# Swaps in a minibinder against a bacterial DUF2000 protein

The target is a bacterial DUF2000 domain-containing protein.

Target sequence: MKIVMLVNKKLPVGLATNTAAVLGISLGKAKKEIIGADLKDGSDIVHKGITSESIPILGADSQTLKQIYDKAIANNQVEVIDFSQLAQRCRDYKDYSQRLSQTRNQDLELSGLCLCGPKKDIQKLTGSLGLYH

Starting binder, the first template: QSPADDLQRRLEYSAGRDSPAFVLAARQLFRDPAFRRFLNEGGQAARMSWIDFMVDYEDEEDEGVVQAARRALQARVRALQ

The predicted pose of the binder on its target:
């Protein structure tokens, strides 16, 4: 299994980092098993568990994000978490719920994606993309 | 930054988790100026060639098999020059 995140290259750095953070929270809820145990350092101080999985963050423009999204949701072996610019701009979850329900999927512009699935499926979807920068 | 640079950085990010045979061959590809030019100038077809190599060989442990595939890919790329 492989996990990747894709972040819209056109976002300012503050919104790009927010996008990765939001996707990470949703990923942690969807796949609790990737969260490692709490660990002690050499002074016996406890550090809360973090992801045990590599999660590269790739850069893509809006068109590429949508194309990958459409292919990924059509593949039942790939789990997809999306985060739209609509979601990113909403003031709270109630606002998000209402605005999302009124928006066609084709009209959403993505801030980012998180994909989880078989290594070959993920590489076929994302292999042309480099690390976000 | 060029497409070849972006893909090379991604390769290096994952190198410790990939087959050593594949990592060696991939590094050899990215050191080849002809291959880098192919990725930078060849559009989607060039990127699909890289994806195919990666998908087919990233888990391959037989260095001889991967090196033969790398040489074949480099030969095709150089023939397009």
């Amino acid at each position: 299994m492989k996990i990747v995140m894709l972040v819209n290259k056109k976002l300012p750095v503050g919104l790009a980092t927010n996008t990765a953070a939001v996707l990470g929270i949703s990923l942690g809820k969807a796949k609790k098993e990737i969260i490692g145990a709490d660990l002690k350092d050499g002074s016996d101080i406890v550090h809360k568990g973090i992801t045990s999985e590599s999660i590269p963050i790739l850069g893509a423009d809006s068109q590429t994000l949508k194309q990958i999204y459409d292919k990924a949701i059509a593949n039942n072996q790939v789990e997809v978490i999306d985060f739209s610019q609509l979601a990113q701009r909403c003031r709270d979850y109630k606002d998000y719920s209402q605005r999302l329900s009124q928006t066609r999927n084709q009209d959403l512009e993505l801030s980012g994606l998180c994909l989880c699935g078989p290594k070959k499926d993920i590489q076929k979807l994302t292999g042309s993309l480099g690390l976000y920068h | 930054q060029s497409p070849a640079d972006d893909l090379q950085r991604r390769l290096e990010y994952s190198a410790g988790r990939d087959s050593p045979a594949f990592v060696l061959a991939a590094r050899q590809l990215f050191r080849d100026p002809a291959f880098r030019r192919f990725l930078n100038e060849g559009g989607q077809a060039a990127r699909m060639s890289w994806i195919d190599f990666m998908v087919d060989y990233e888990d391959e442990e037989d260095e001889g098999v991967v090196q033969a595939a790398r040489r074949a890919l480099q030969a095709r790329v150089r023939a397009l020059q």

Every structure and outcome here reflects a computed prediction of the interface rather than a measurement.

## Mutant 1: Q1R

Q1R is predicted to be harmless. The binder's N-terminal glutamine rests against target H133, and arginine keeps that contact while adding a hydrogen bond. The extra bond brings no evident gain, so the template stays.

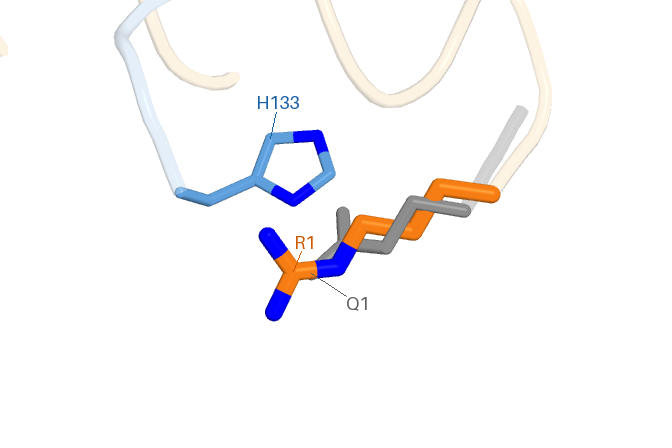
Q1R beside target H133, with the old side chain in gray, the new one in orange and the target in blue. Dashes in these pictures mark polar contacts in a single prediction; the description keeps to bonds found in a majority of the models.

## Mutant 2: Y13A

Y13A is expected to hurt. In binder helix 1, the tyrosine lies against target P56 and L131, whereas the alanine mutant cannot be placed reliably on the target. A methyl group is probably too small to cover this nonpolar patch. Y13 stays.

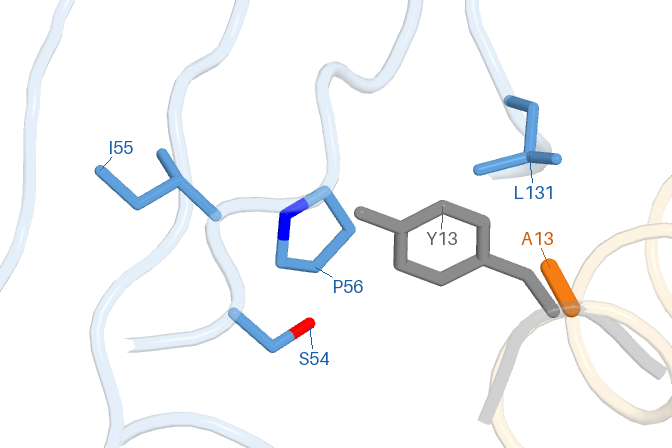
Y13A with target S54, I55, P56 and L131.

## Mutant 3: Y13A and E58W

Together, Y13A and E58W come out far behind in the prediction. Besides removing the tyrosine, this replaces a binder loop glutamate that touches target K119 and hydrogen-bonds to Q123. No dependable arrangement of the complex emerges. The pair fares worse than Y13A alone, suggesting that tryptophan adds a cost, and neither swap is kept.

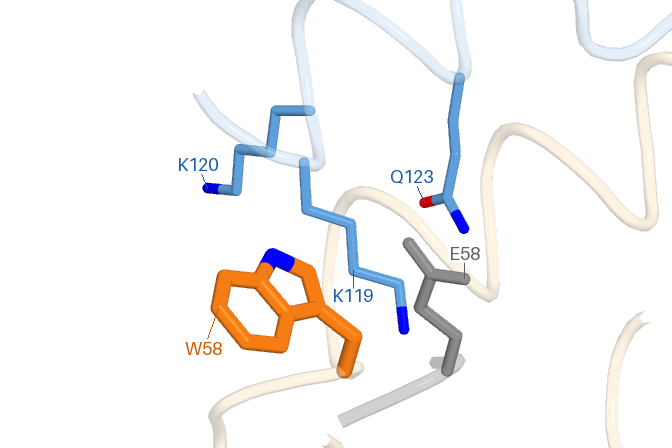
E58W with target K119, K120 and Q123.

## Mutant 4: R9E

R9E is predicted to be helpful. The helix 1 arginine only grazes target L131 and H133, while glutamate settles against L131 and hydrogen-bonds to H133. This closer fit appears to outweigh losing the bond from binder D6 to target H133 and the contact of binder R10 with target G130. R9E joins the template.

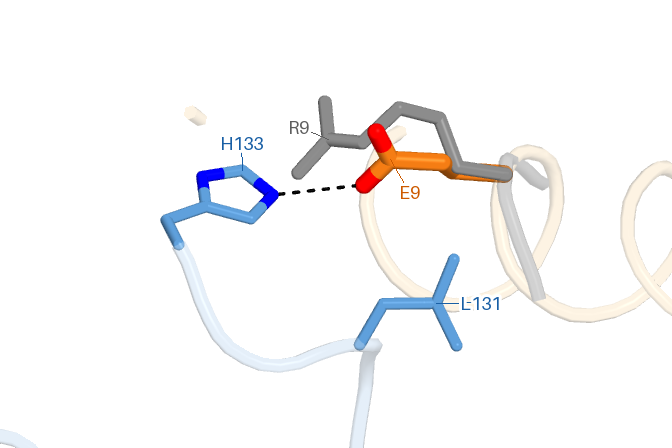
R9E with target L131 and H133.

## Mutant 5: D59E

D59E is computed to be neutral. The longer acid in this binder loop still touches target K119 but loses the salt bridge to it. Binder V55 gains contact with target Q123, which may compensate. The template keeps D59.

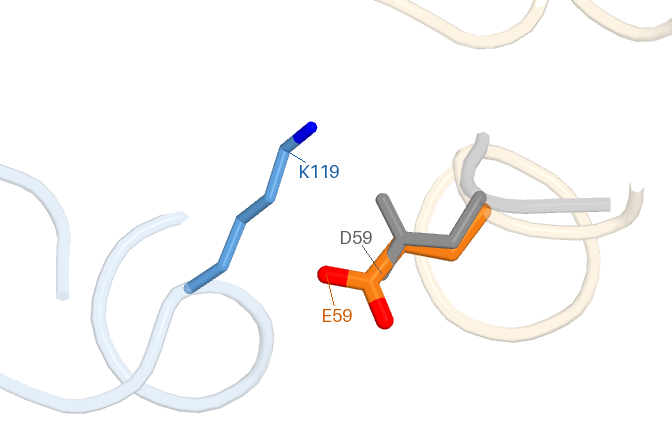
D59E beside target K119.

## Mutant 6: S14E

S14E comes out ahead in the prediction. The helix 1 serine has no lasting partner, but glutamate forms a salt bridge with target K2 and leans on P56. Binder R17 also gains a backbone hydrogen bond with target K119. Added reach and a complementary charge probably explain the gain, and S14E is carried forward.

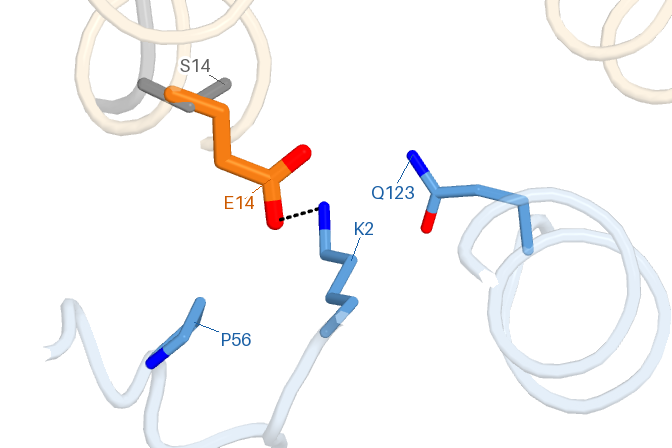
S14E with target K2, P56 and Q123.

## Mutant 7: V55L

V55L is computed to be unfavorable. Like valine, leucine at this helix 4 position sits against target K120, Q123 and K124, and it adds a backbone hydrogen bond with K120. However, binder E14 and E58 lose their close fit with target P56 and Q123, respectively. The larger side chain may shift the binder, and V55 stays.

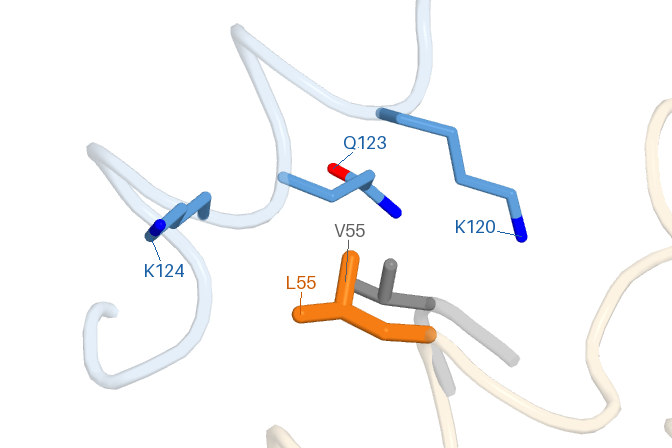
V55L with target K120, Q123 and K124.

## Mutant 8: R10K

R10K comes out level in the prediction. The helix 1 arginine contacts target L58 and L131 and hydrogen-bonds to Q123, T126 and the backbone of T126 and L129. Lysine bonds to the target backbone at T126, G127 and L129 and lies along L129 and L131.

Binder E14 loses touch with target P56, and binder R17 loses its bond with target K119. Even so, either long, positive hydrogen-bond donor seems to serve. R10 remains in the template.

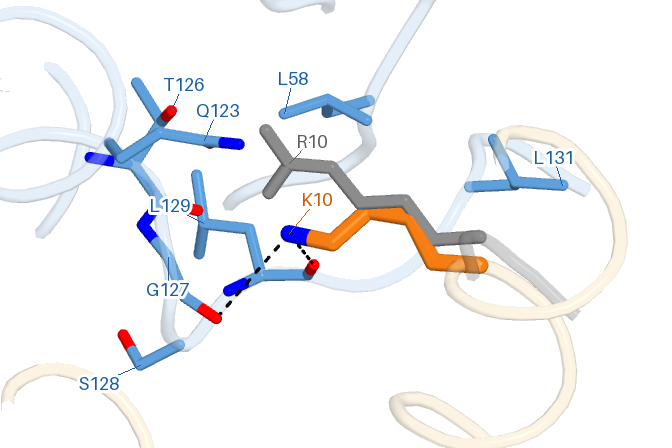
R10K with target L58, Q123, T126 through L129, and L131.

## Mutant 9: W50Y

W50Y is predicted to be very harmful. The helix 4 tryptophan merely brushes target G127, and tyrosine makes no stable contact. Binder D6 gains target G130, while binder R10, E14 and E58 lose close packing with target L131, P56 and Q123, respectively. W50's own contact cannot explain so large a drop, so perhaps it supports the binder's fold. The swap is dropped.

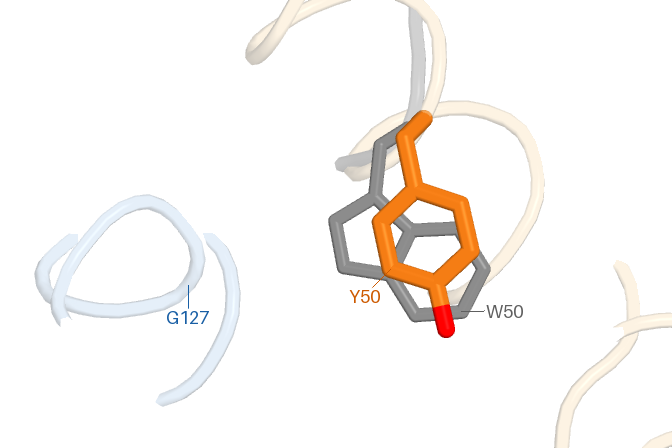
W50Y near target G127.

## Mutant 10: R10V

R10V comes out behind in the prediction. Valine touches target G130 and L131 but gives up L58 and all of arginine's hydrogen bonds. Binder D6 picks up target G130, and binder E14 loses target P56. Since lysine is tolerated, the missing polar end is a likely cause. R10 stays.

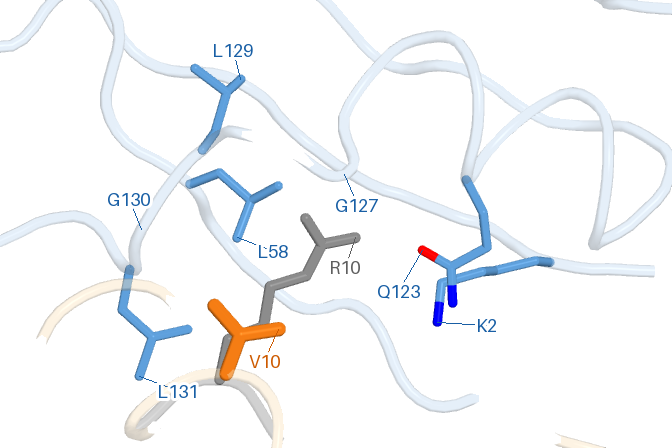
R10V among target residues including L58, Q123, G130 and L131.

## Mutant 11: D6E

D6E is expected to help. The helix 1 aspartate skims target G130, L131 and H133, and glutamate skims only G130. Binder R10 and E14 also lose contact with target L131 and P56, respectively. The contacts do not explain the gain, but D6E enters the template.

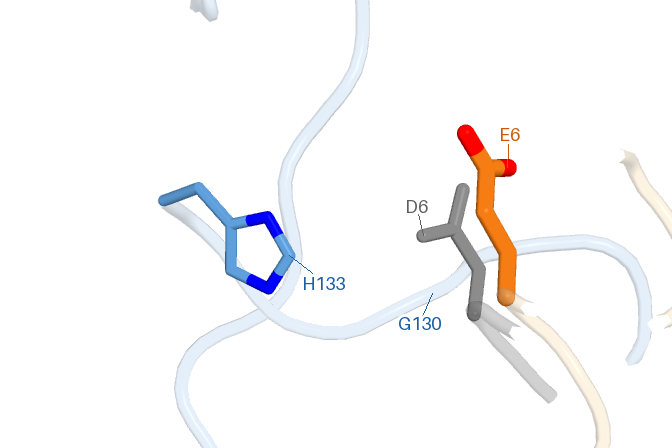
D6E with target G130 and H133.

## Mutant 12: E14D and W50K

E14D with W50K is computed to be strongly unfavorable. In the template, binder E14 forms a salt bridge with target K2 and a hydrogen bond with Q123, while binder W50 just reaches target G127. The mutant's placement is too uncertain to read new contacts. A shortened acid or a disturbed fold could be responsible, but the effects cannot be separated. Neither swap is kept.

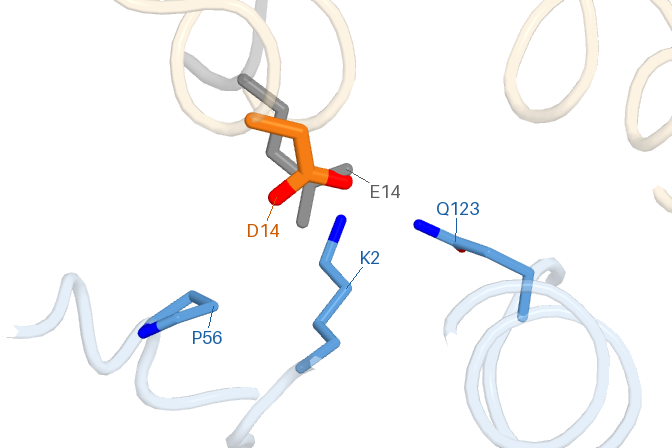
E14D with target K2, P56 and Q123.

## Mutant 13: E9L

E9L is expected to hurt badly. Leucine loses glutamate's hydrogen bond to target H133 and makes only glancing contact with L131. New contacts from binder Q1 to target H133 and binder R10 to target G130 do not make up the difference. With arginine also trailing glutamate here, the position seems to favor a hydrogen-bond acceptor. E9 stays.

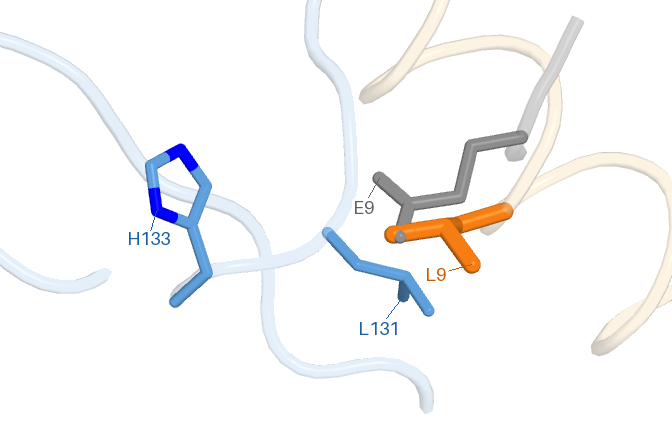
E9L with target L131 and H133.

## Mutant 14: E9Q and R10M

E9Q and R10M together are predicted to be very harmful. They remove the charges from the binder residues that bond to target H133 and to target Q123, T126 and L129, and no trustworthy binding geometry results. Methionine cannot donate arginine's side-chain hydrogen bonds, but neither swap is tested alone, so the blame is unassigned. The template is unchanged.

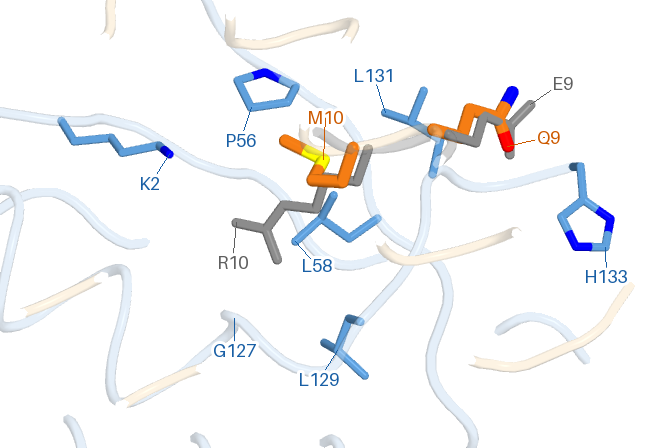
R10M and E9Q among target residues including L58, L129, L131 and H133.

## Mutant 15: R10Y

R10Y falls far behind in the prediction. Tyrosine lies against target P56, L58 and L131 but makes none of arginine's hydrogen bonds, and binder V55 loses target Q123. As with valine, nonpolar contact seems a poor substitute for bonding to the target backbone, and the rigid ring may fit less easily. R10 is retained.

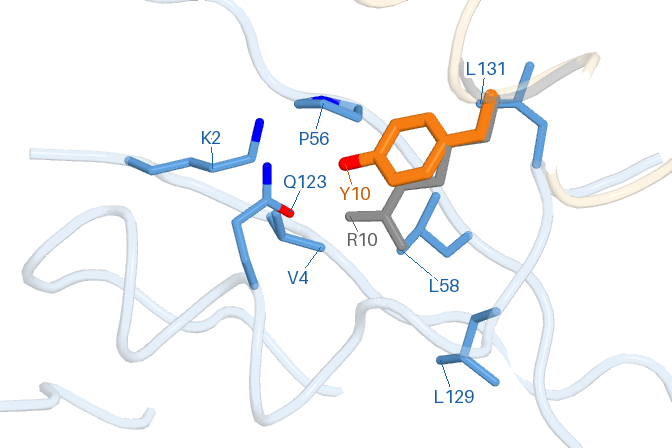
R10Y among target residues including P56, L58, Q123 and L131.

## Mutant 16: R17E

R17E is computed to be favorable. This helix 1 position trades contact with target S54 for a salt bridge with K2, keeping its backbone hydrogen bond with K119. Binder E14 regains target P56, and binder R10 no longer sits near the like charge of target K2, although binder E58 fits less closely against target Q123. Better charge matching around K2 is the likely benefit. R17E joins the template.

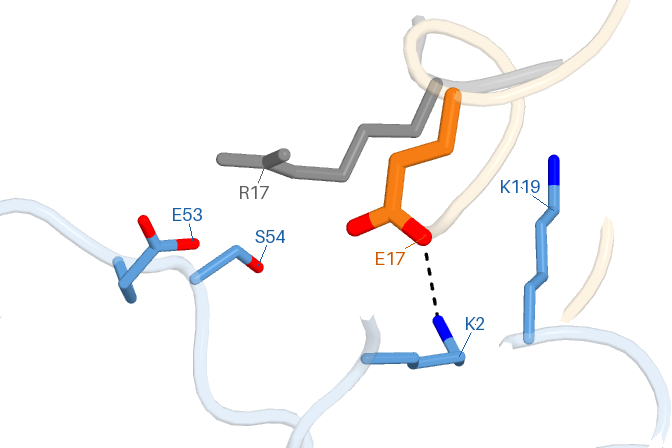
R17E with target K2, E53, S54 and K119.

## Mutant 17: Q1M and I51V

Q1M and I51V together come out ahead in the prediction. Methionine rests on target H133, to which glutamine hydrogen-bonds in the current template, and valine in helix 4 keeps isoleucine's contacts with target G127 and S128. Hydrogen bonds appear from binder E14 to target Q123 and binder Q44 to target S128, along with a backbone bond between binder V55 and target K120. The binder may seat more closely, though neither swap can be credited alone. Both are kept.

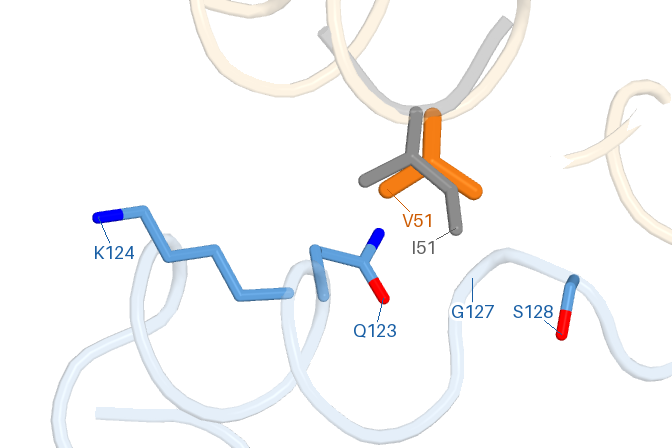
I51V with target Q123, K124, G127 and S128.

## The resulting design

Mutant 17 is the best design overall and is predicted to be far better than the start. It carries Q1M, D6E, R9E, S14E, R17E and I51V.

Final sequence: MSPADELQERLEYEAGEDSPAFVLAARQLFRDPAFRRFLNEGGQAARMSWVDFMVDYEDEEDEGVVQAARRALQARVRALQ

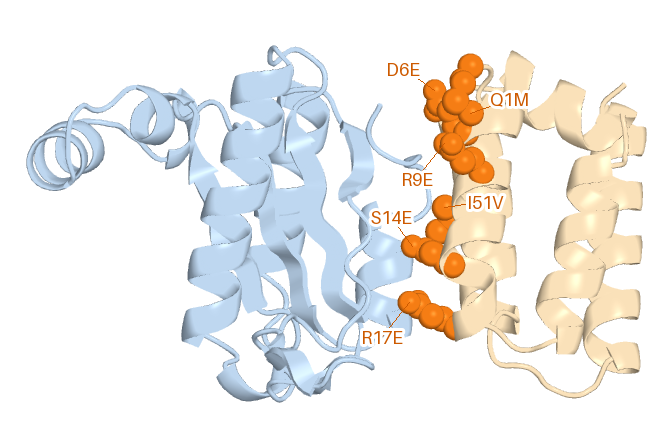
The final complex, with the target in pale blue, the binder in pale orange and side chains that differ from the start as orange spheres.

## What this target wants from a binder

On binder helix 1, the predictions favor a long, positive donor at position 10, arginine or lysine, to bond with the target backbone around T126 and L129. They favor glutamate at position 9 for target H133, and at positions 14 and 17 for target K2. Tyrosine at position 13 covers target P56 and L131. Glutamate is also preferred at position 6, for unclear reasons.

On binder helix 4, the predictions favor valine over leucine at position 55, against target K120, Q123 and K124, and tryptophan at position 50 despite its minimal contact. Valine at position 51 is favored in combination with methionine at position 1. Acidic binder loop residues D18, E58 and D59 meet target K119, with either acid tolerated at position 59.

The predictions argue against valine or tyrosine at position 10, arginine or leucine at position 9, alanine at position 13 and arginine at position 17. They also caution against treating a residue like W50 as expendable because it hardly meets the target.